A two-helix minibinder against a fructose-specific PTS IIA component

The starting design is a 66-residue minibinder that lays two helices against the fructose-specific IIA component of the phosphotransferase system (PTS) from Alkalibacterium. The target sequence may represent just one domain of that protein. All structures and outcomes here, including any effect on binding, are computed rather than measured.

Target: MNESADGGVDYYIDPSKTFQSGKKTEIFKEILDDVKSHSAFDFEREEVLQEIKKREALSTTGFGNGFAIPHGKSSQIHTPIVVLMKTDQKLEWEALDGQPVSIIFLLIVPKEKGEAIHLKLLSRLSYHLMDKKIQEAFKNAETKEDCEALLNQLLV

Starting design: SSSSSSSEEIKMLKKILKGFLKEEAEDIEKLLEEGNLDEAEELIDSLIEVIEEFIKAIKELMEEEN

This is the structural model for those sequences.
């Protein structure tokens, strides 16, 4: 069951993910395959992957200090999904500050009407992650429960 | 005279805002091409709010450096 019962945002959290590839495209595939294998979320993987790649081509989603916020659209879902992956690995992301990424917030958002609502979700998360106290809180969080509490503080 | 720490935060905020503008410009163009004028206006209004929030944050960081 999703932790939030309000239907505003769904979460998928892995606080200790190990990736098999260092290549960003393959990392996206691994994330999406993990989510589909371990949840009831019903998105079409290839559609979401292609939408993520389109967005990555416009500008980097690695905004600095070890964080990235990639995102893609799905025609199959009706509630945004925030996928939080933390890893001990140093992932190459072409981030704005030239540093590797270890914490990924991958947003899967509905394609349907409501683009403005999805922009507000993206901007709220990006804006708050500029706060160093928030950054340190996510870096220090070790459990799904800790990560979920932080997400609820920012998004609910 | 800004400290290098706040200067880097301002650079990151500017680049994030630029990324949002690039992304939303494409979405707005598609909505206009499809004739979805109400949705395009809604997205434009939301983008204005985001821009205002980011400008406010940048101003606050600049004031902390002075």
């Amino acid at each position: 069951m999703n932790e939030s019962a309000d239907g505003g945002v769904d979460y998928y959290i892995d606080p200790s993910k190990t990736f098999q590839s260092g290549k960003k495209t393959e990392i996206f595939k691994e994330i999406l395959d993990d989510v589909k294998s371990h949840s009831a979320f019903d998105f079409e993987r290839e559609e979401v992957l292609q939408e993520i790649k389109k967005r990555e081509a416009l500008s980097t989603t690695g905004f600095g200090n070890g964080f990235a916020i990639p995102h893609g659209k799905s025609s199959q879902i009706h509630t945004p999904i925030v996928v939080l992956m933390k890893t001990d690995q140093k992932l190459e992301w072409e981030a704005l500050d030239g540093q590797p990424v270890s914490i990924i917030f991958l947003l899967i958002v509905p394609k349907e009407k409501g683009e403005a609502i999805h922009l507000k979700l993206l901007s709220r998360l990006s804006y708050h992650l500029m706060d160093k106290k928030i950054q340190e809180a996510f870096k220090n969080a070790e459990t799904k429960e800790d990560c979920e509490a932080l997400l609820n503080q920012l998004l609910v | 005279s800004s400290s290098s720490s706040s200067s880097e935060e301002i650079k990151m905020l500017k680049k994030i805002l630029k990324g949002f503008l690039k992304e939303e410009a494409e979405d707005i163009e598609k909505l206009l091409e499809e004739g979805n004028l109400d949705e395009a206006e809604e997205l434009i209004d939301s983008l204005i709010e985001v821009i205002e929030e980011f400008i406010k944050a940048i101003k606050e960081l600049m004031e902390e450096e002075n």

Binder helix 1 makes a run of hydrophobic contacts: M12 and L13 rest on target M130, I16 meets F63 and M130, and F20 lies against L122 and S123. Further along it turns polar, with binder E23 hydrogen bonding to target R55 and H71, and D27 forming salt bridges with R55 and K73. Helix 2 follows a helical stretch of the target. Binder L43, L47 and V50 gather around target L119, while F54 and A57 lean on Y127.

Each trial mutates the incumbent, the best design so far, and is ranked against it. Mutations always refer to the binder.

Trial 1. G19I ranks better. Glycine, in helix 1, only grazes target S59, whereas isoleucine reaches the target's loop residues F63 and L96. Binder F20 also gains contact with F63, and L31 with target E115. The likely benefit is that a hydrophobic side chain now covers nonpolar surface that glycine leaves bare, and replacing a flexible glycine may also steady the helix. G19I is carried forward.

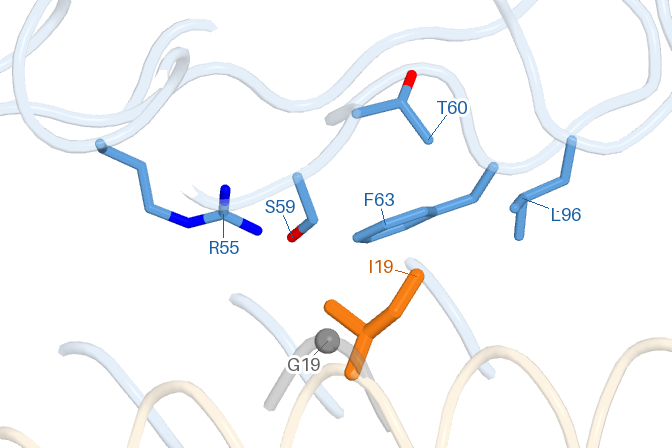
G19I with target R55, S59, T60, F63 and L96; in the close-ups the old side chain is gray, the new one orange and the target's residues blue. Each close-up shows one of several predicted models, with close polar atoms joined by dashes; the text follows the consensus of the predictions, so the two can differ.

Trial 2. With I19N+K22N, the design ranks worse. Beforehand, I19 sits against target F63 and L96, and K22, also in helix 1, brushes L58. The variant cannot be placed reliably on the target, so there are no new contacts to read. Asparagine is a polar partner for a greasy patch and a poor helix former, but the two mutations cannot be judged separately. The incumbent stays.

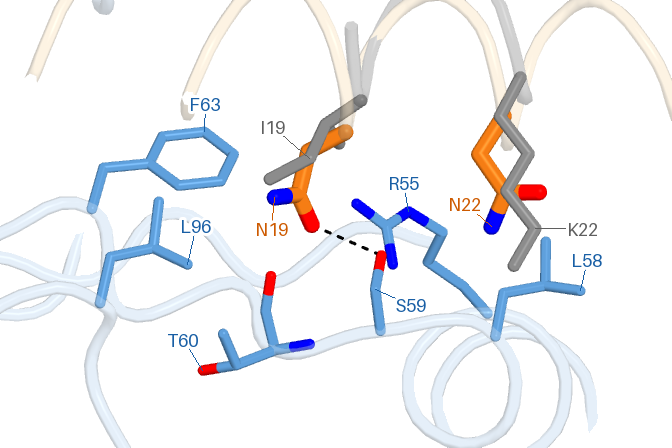
I19N+K22N with target R55, L58, S59, T60, F63 and L96.

Trial 3. S46V ranks better and joins the incumbent. In helix 2, serine makes only slight contact with target A116 and L119, while valine settles against L119 and K120. Swapping a hydroxyl for a branched hydrocarbon plausibly extends the nonpolar cluster around L119. Lysine can be a partner in such packing too, since its charge sits at the end of a long carbon chain.

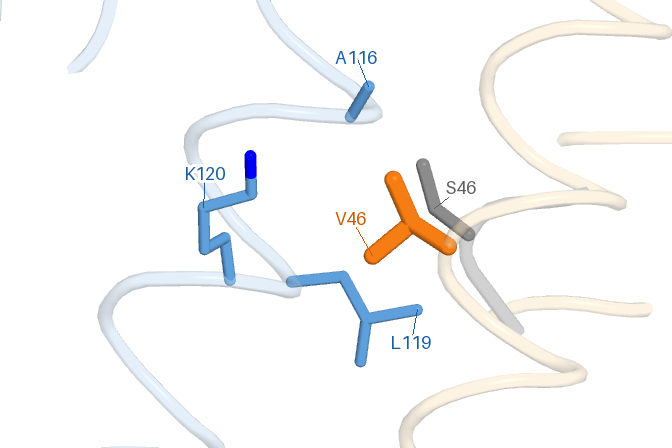
S46V with target A116, L119 and K120.

Trial 4. F54W ranks far worse. The phenylalanine in helix 2 lies against target Y127; tryptophan keeps that contact and adds S126, but binder E9 loses its contact with target M130. The larger ring may shift how the binder sits, although these contacts alone do not account for so large a drop. F54 stays for now.

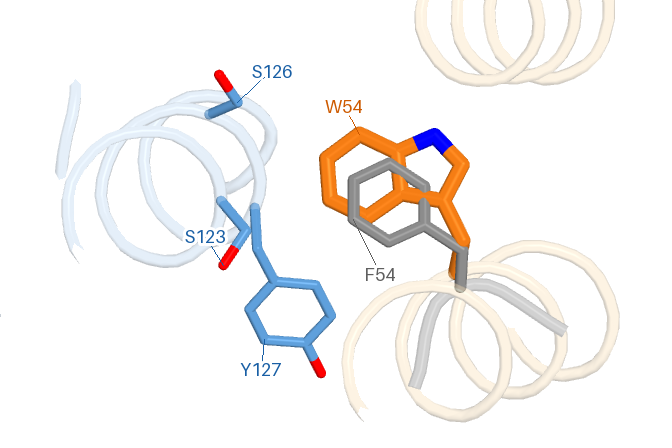
F54W with target S123, S126 and Y127.

Trial 5. The pair S5E+A57K ranks better. Near the start of helix 1, a serine that skims target K132 becomes a glutamate that forms a salt bridge with it. In helix 2, K57 rests on target Y127 as alanine did, with a longer chain to offer the ring. Binder E23 loses its packing against target R55. The new charge pair is an appealing explanation, but neither mutation is tested alone. Both are kept.

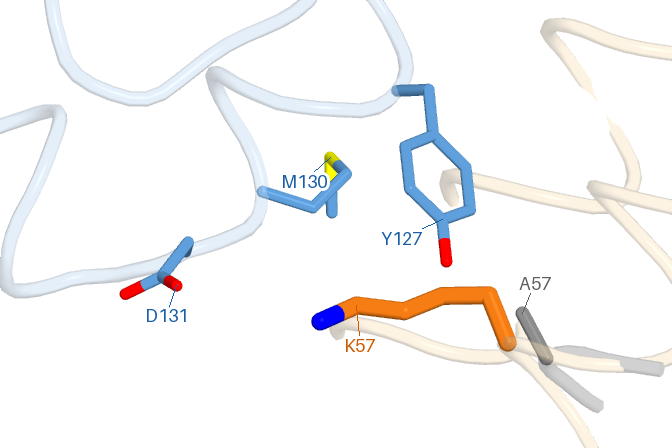
A57K with target Y127, M130 and D131.

Trial 6. E5K+K15F ranks far worse. Reversing the charge at position 5 removes the salt bridge to target K132, and the lysine finds no lasting partner. Further along helix 1, K15 touches target L96, whereas F15 spreads across T60, T61, G62, F63 and L96. Binder I16 gains contact with target M130 and D27 a salt bridge with K73, but F20 loses F63 and E53 loses Y127. The lost charge pair, an intrusive ring or both could be responsible. The wider footprint at position 15 does not save the pair, and it is dropped.

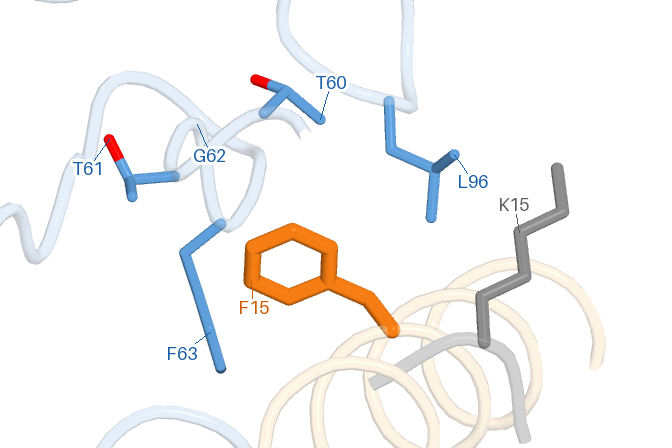
K15F with target T60, T61, G62, F63 and L96.

Trial 7. F54W, now on the incumbent carrying E5 and K57, ranks far worse. Where phenylalanine sits firmly against target Y127, tryptophan only skims Y127 and M130. Binder F20 gains contact with target S126. The ring is modelled differently than in trial 4, which suggests that its fit is sensitive to the rest of the design. The incumbent is unchanged.

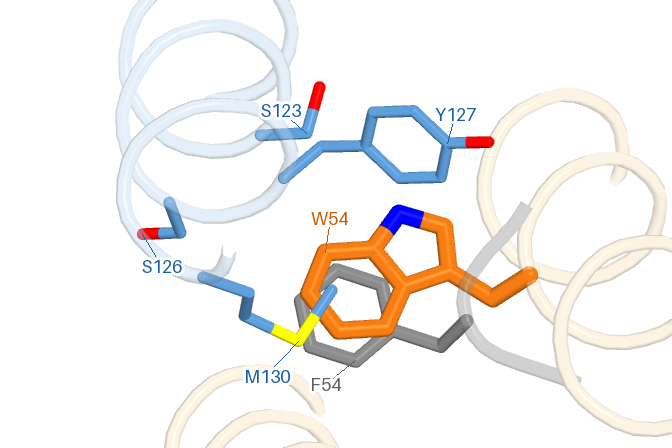
F54W with target S123, S126, Y127 and M130.

Trial 8. K30R+F54W ranks better. K30, in helix 1, has no persistent contact with the target, while arginine forms a salt bridge with E115, despite coming close to the positive K73. W54 lies against target S126 and Y127, where phenylalanine met Y127, and binder E23 regains its packing against R55. Only K30R separates this variant from that of trial 7, so the arginine makes the difference in this background, perhaps by anchoring a pose that accommodates the larger ring. K30R is not tested alone, so whether tryptophan helps or is merely tolerated is unknown. Both mutations are carried forward.

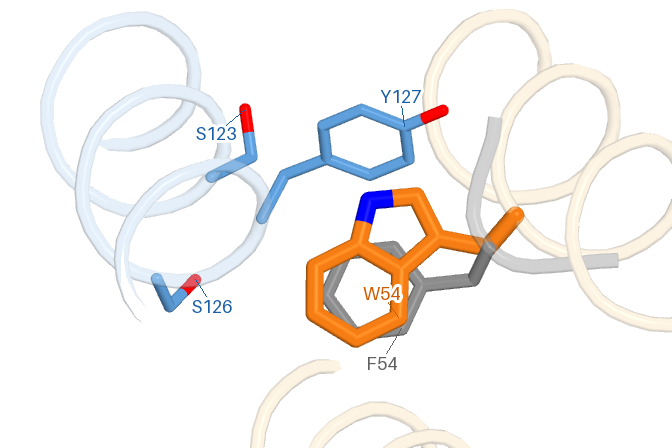
F54W with target S123, S126 and Y127.

Trial 9. Combining I16H+E42D gives a design that ranks far worse. I16, in helix 1, rests on target F63; histidine keeps that contact, adds L96 and hydrogen bonds to the F63 backbone. In helix 2, shortening E42 to aspartate leaves only a light touch on target A116. Binder F20 gains target L119 and W54 gains M130, but I19 loses S59 and F20 loses F63. Burying a polar ring may cost more than its hydrogen bond repays, and aspartate is less suited to a helix than glutamate. Either could contribute, and neither is kept.

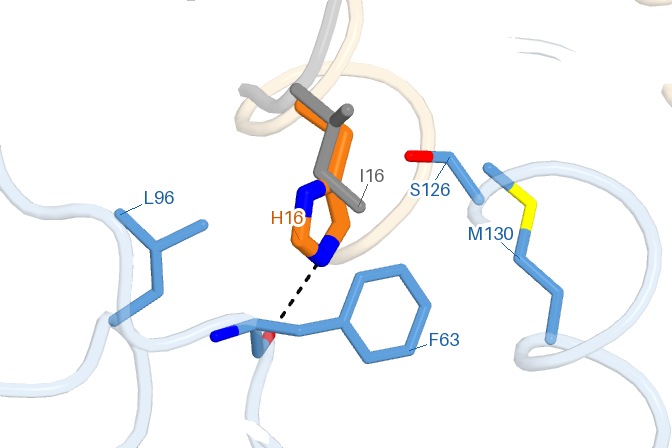
I16H with target F63, L96, S126 and M130.

Trial 10. E23A+D27R ranks worse. Both positions are in helix 1. Alanine gives up the packing and salt bridge that E23 makes with target R55. R27 stays against target E115, now forming a salt bridge with it, and hydrogen bonds to H118, but it turns the salt bridge with K73 into a meeting of like charges. Binder E39 gains a hydrogen bond to the E115 backbone, while I19 loses target S59 and L96, and L31 loses E115. The new polar contacts apparently do not make up for these losses. The incumbent keeps both acids.

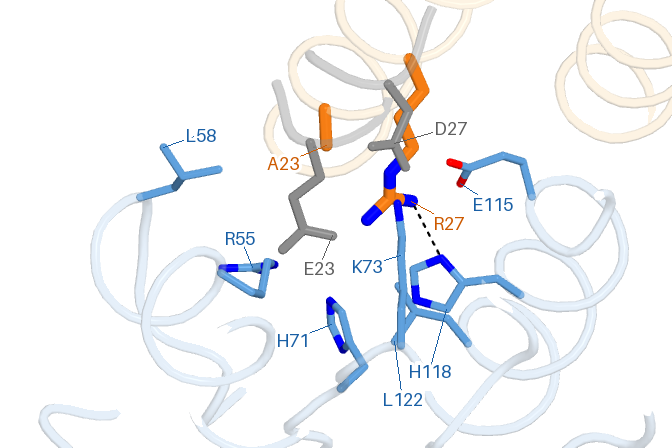
E23A+D27R with target R55, L58, H71, K73, E115, H118 and L122.

Trial 11. On its own, E23G ranks far worse. The glutamate lies along target R55 and pairs with its charge; with glycine, the prediction yields no dependable arrangement of the complex. Losing that salt bridge is a cost shared with the alanine of trial 10, and glycine may additionally loosen helix 1. E23 is retained.

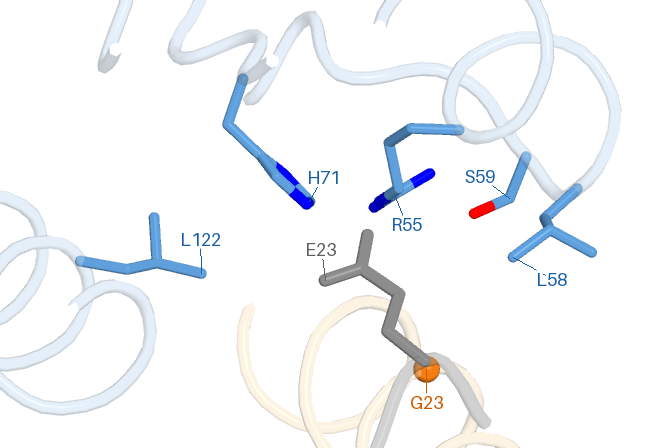
E23G with target R55, L58, S59, H71 and L122.

Trial 12. F20I ranks better. Phenylalanine in helix 1 presses against target F63, L122, S123 and S126, whereas isoleucine makes only light contact with L119, L122 and S126. The contacts do not explain the gain. One possibility is that a less bulky, nonaromatic side chain lets the surrounding interface settle more comfortably. F20I enters the incumbent.

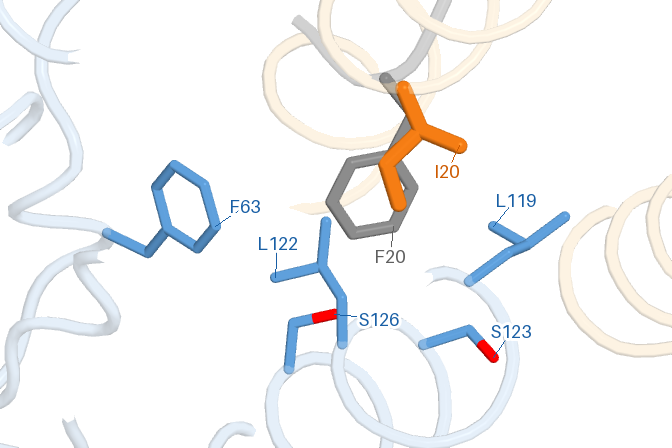
F20I with target F63, L119, L122, S123 and S126.

Trial 13. E63K ranks about the same. Neither side chain, near the end of helix 2, keeps any contact with the target, which fits a charge reversal having little effect here. The incumbent retains E63.

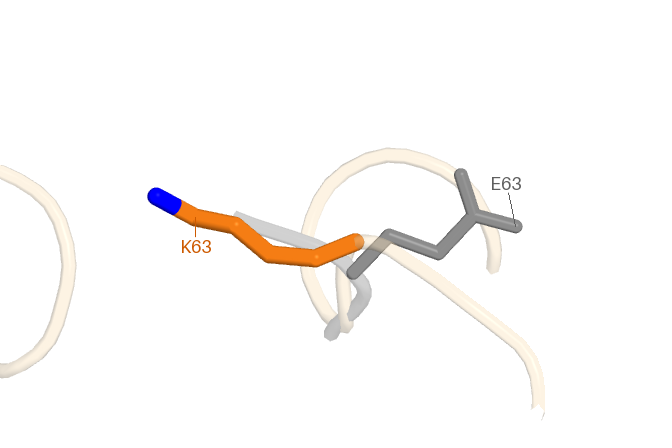
E63K, with no target residue close enough to be drawn.

Trial 14. The design ranks worse with E9L. Glutamate and leucine both lie against target M130 from early in helix 1, so the contacts give no clear reason. Leucine might seem the natural partner for methionine, but this position may be exposed enough to prefer a polar tip. E9 stays.

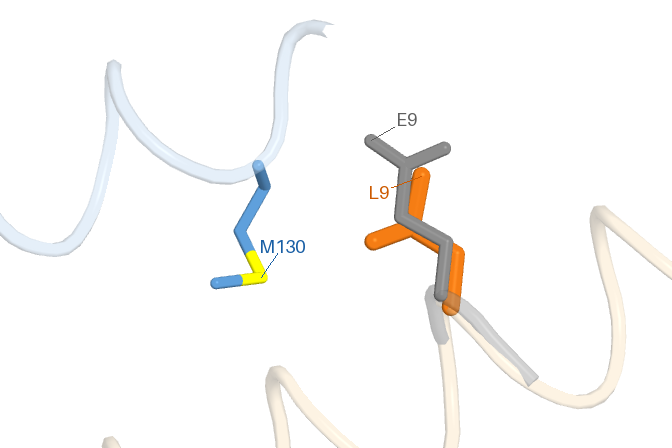
E9L with target M130.

Trial 15. K57R leaves the ranking essentially unchanged. Arginine rests on target Y127 just as lysine does, suggesting that either long, positive side chain suits this part of helix 2. K57 is kept.

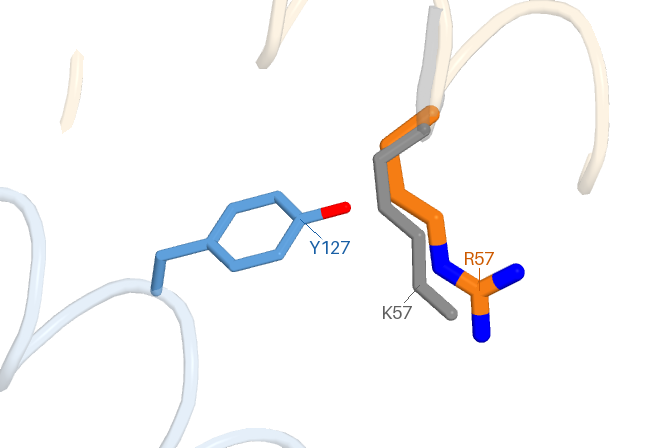
K57R with target Y127.

Trial 16. E39D ranks about level with the incumbent. In helix 2, glutamate lies against target K113, and the shorter aspartate forms a salt bridge with it. A charge pair on a target loop may be too exposed to water to add much. The mutation is not adopted.

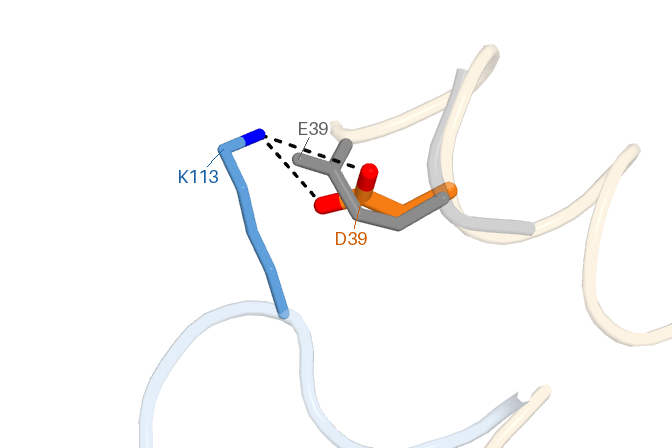
E39D with target K113.

Trial 17. I20M makes no appreciable difference to the ranking. Methionine sits more closely against target L122 and S123 than isoleucine, which only brushes L119, L122 and S126. Both are hydrophobic and lack a rigid ring, consistent with the reading of trial 12, and closer contact brings no evident reward. I20 remains.

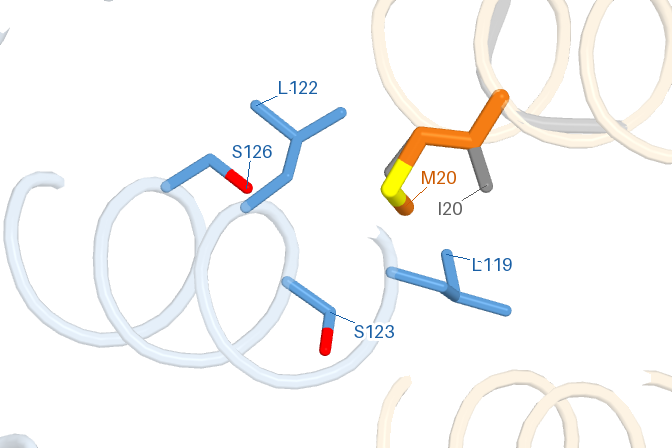
I20M with target L119, L122, S123 and S126.

Trial 18. E9Q ranks about the same. Where glutamate lies against target M130, glutamine hydrogen bonds to its backbone, and binder I16 gains contact with M130 too. Taken with E9L, this suggests that polarity matters more than negative charge at position 9. The incumbent stands.

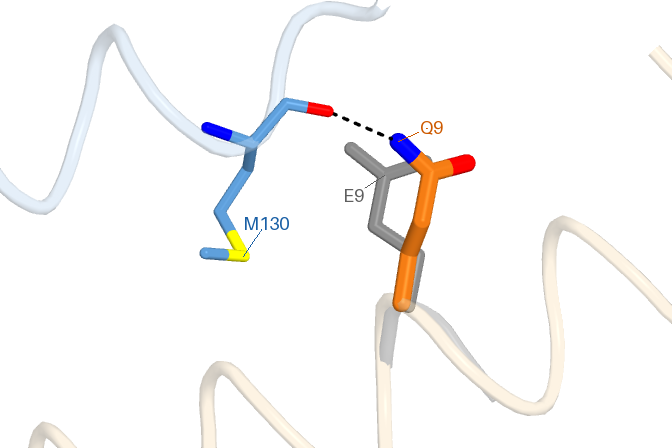
E9Q with target M130.

The best design overall is the one from trial 12, carrying S5E+G19I+F20I+K30R+S46V+F54W+A57K. It ranks far better than the start, and its interface is predicted with confidence.

Final design: SSSSESSEEIKMLKKILKIILKEEAEDIERLLEEGNLDEAEELIDVLIEVIEEWIKKIKELMEEEN

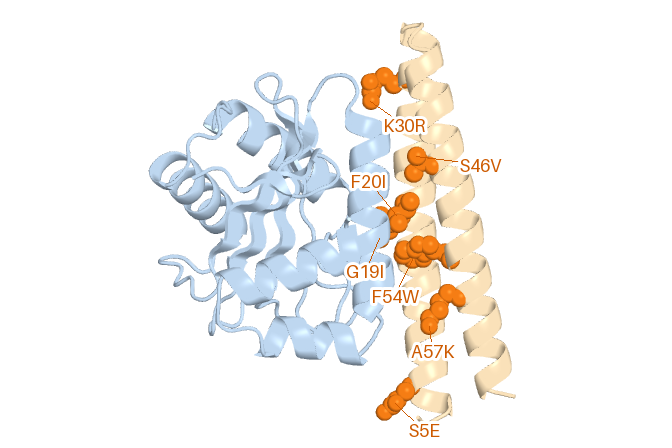
The whole final complex, with the target pale blue, the binder pale orange and the side chains that differ from the start shown as orange spheres.

Against this target, the predictions favor a hydrophobic center with matched charges around it. On helix 1, binder I16 and I19 cover target F63, I19 also reaches L96, and M12 and L13 rest on M130. On helix 2, L43, V46, L47 and V50 surround target L119. The clearest gains in nonpolar contact come from branched hydrophobic side chains at 19 and 46, while position 20 does better with isoleucine or methionine than with phenylalanine. Target Y127 is met by an aromatic residue at 54 and by lysine or arginine at 57, though tryptophan at 54 fares well only alongside R30.

Among the charges, the predictions favor glutamate at binder position 23 facing target R55 and arginine at 30 facing E115. Acids at 5, opposite K132, and at 27, near K73, are supported only by paired mutations. Position 9 prefers a polar side chain, and the swaps tried at 39 and 63 matter little. The changes to avoid are glycine at 23, leucine at 9 and tryptophan at 54 without R30. Polar residues at 16 or 19 and phenylalanine at 15 are also suspect, although each is tried only with a second mutation. Added contacts alone are a poor guide to predicted binding on this surface.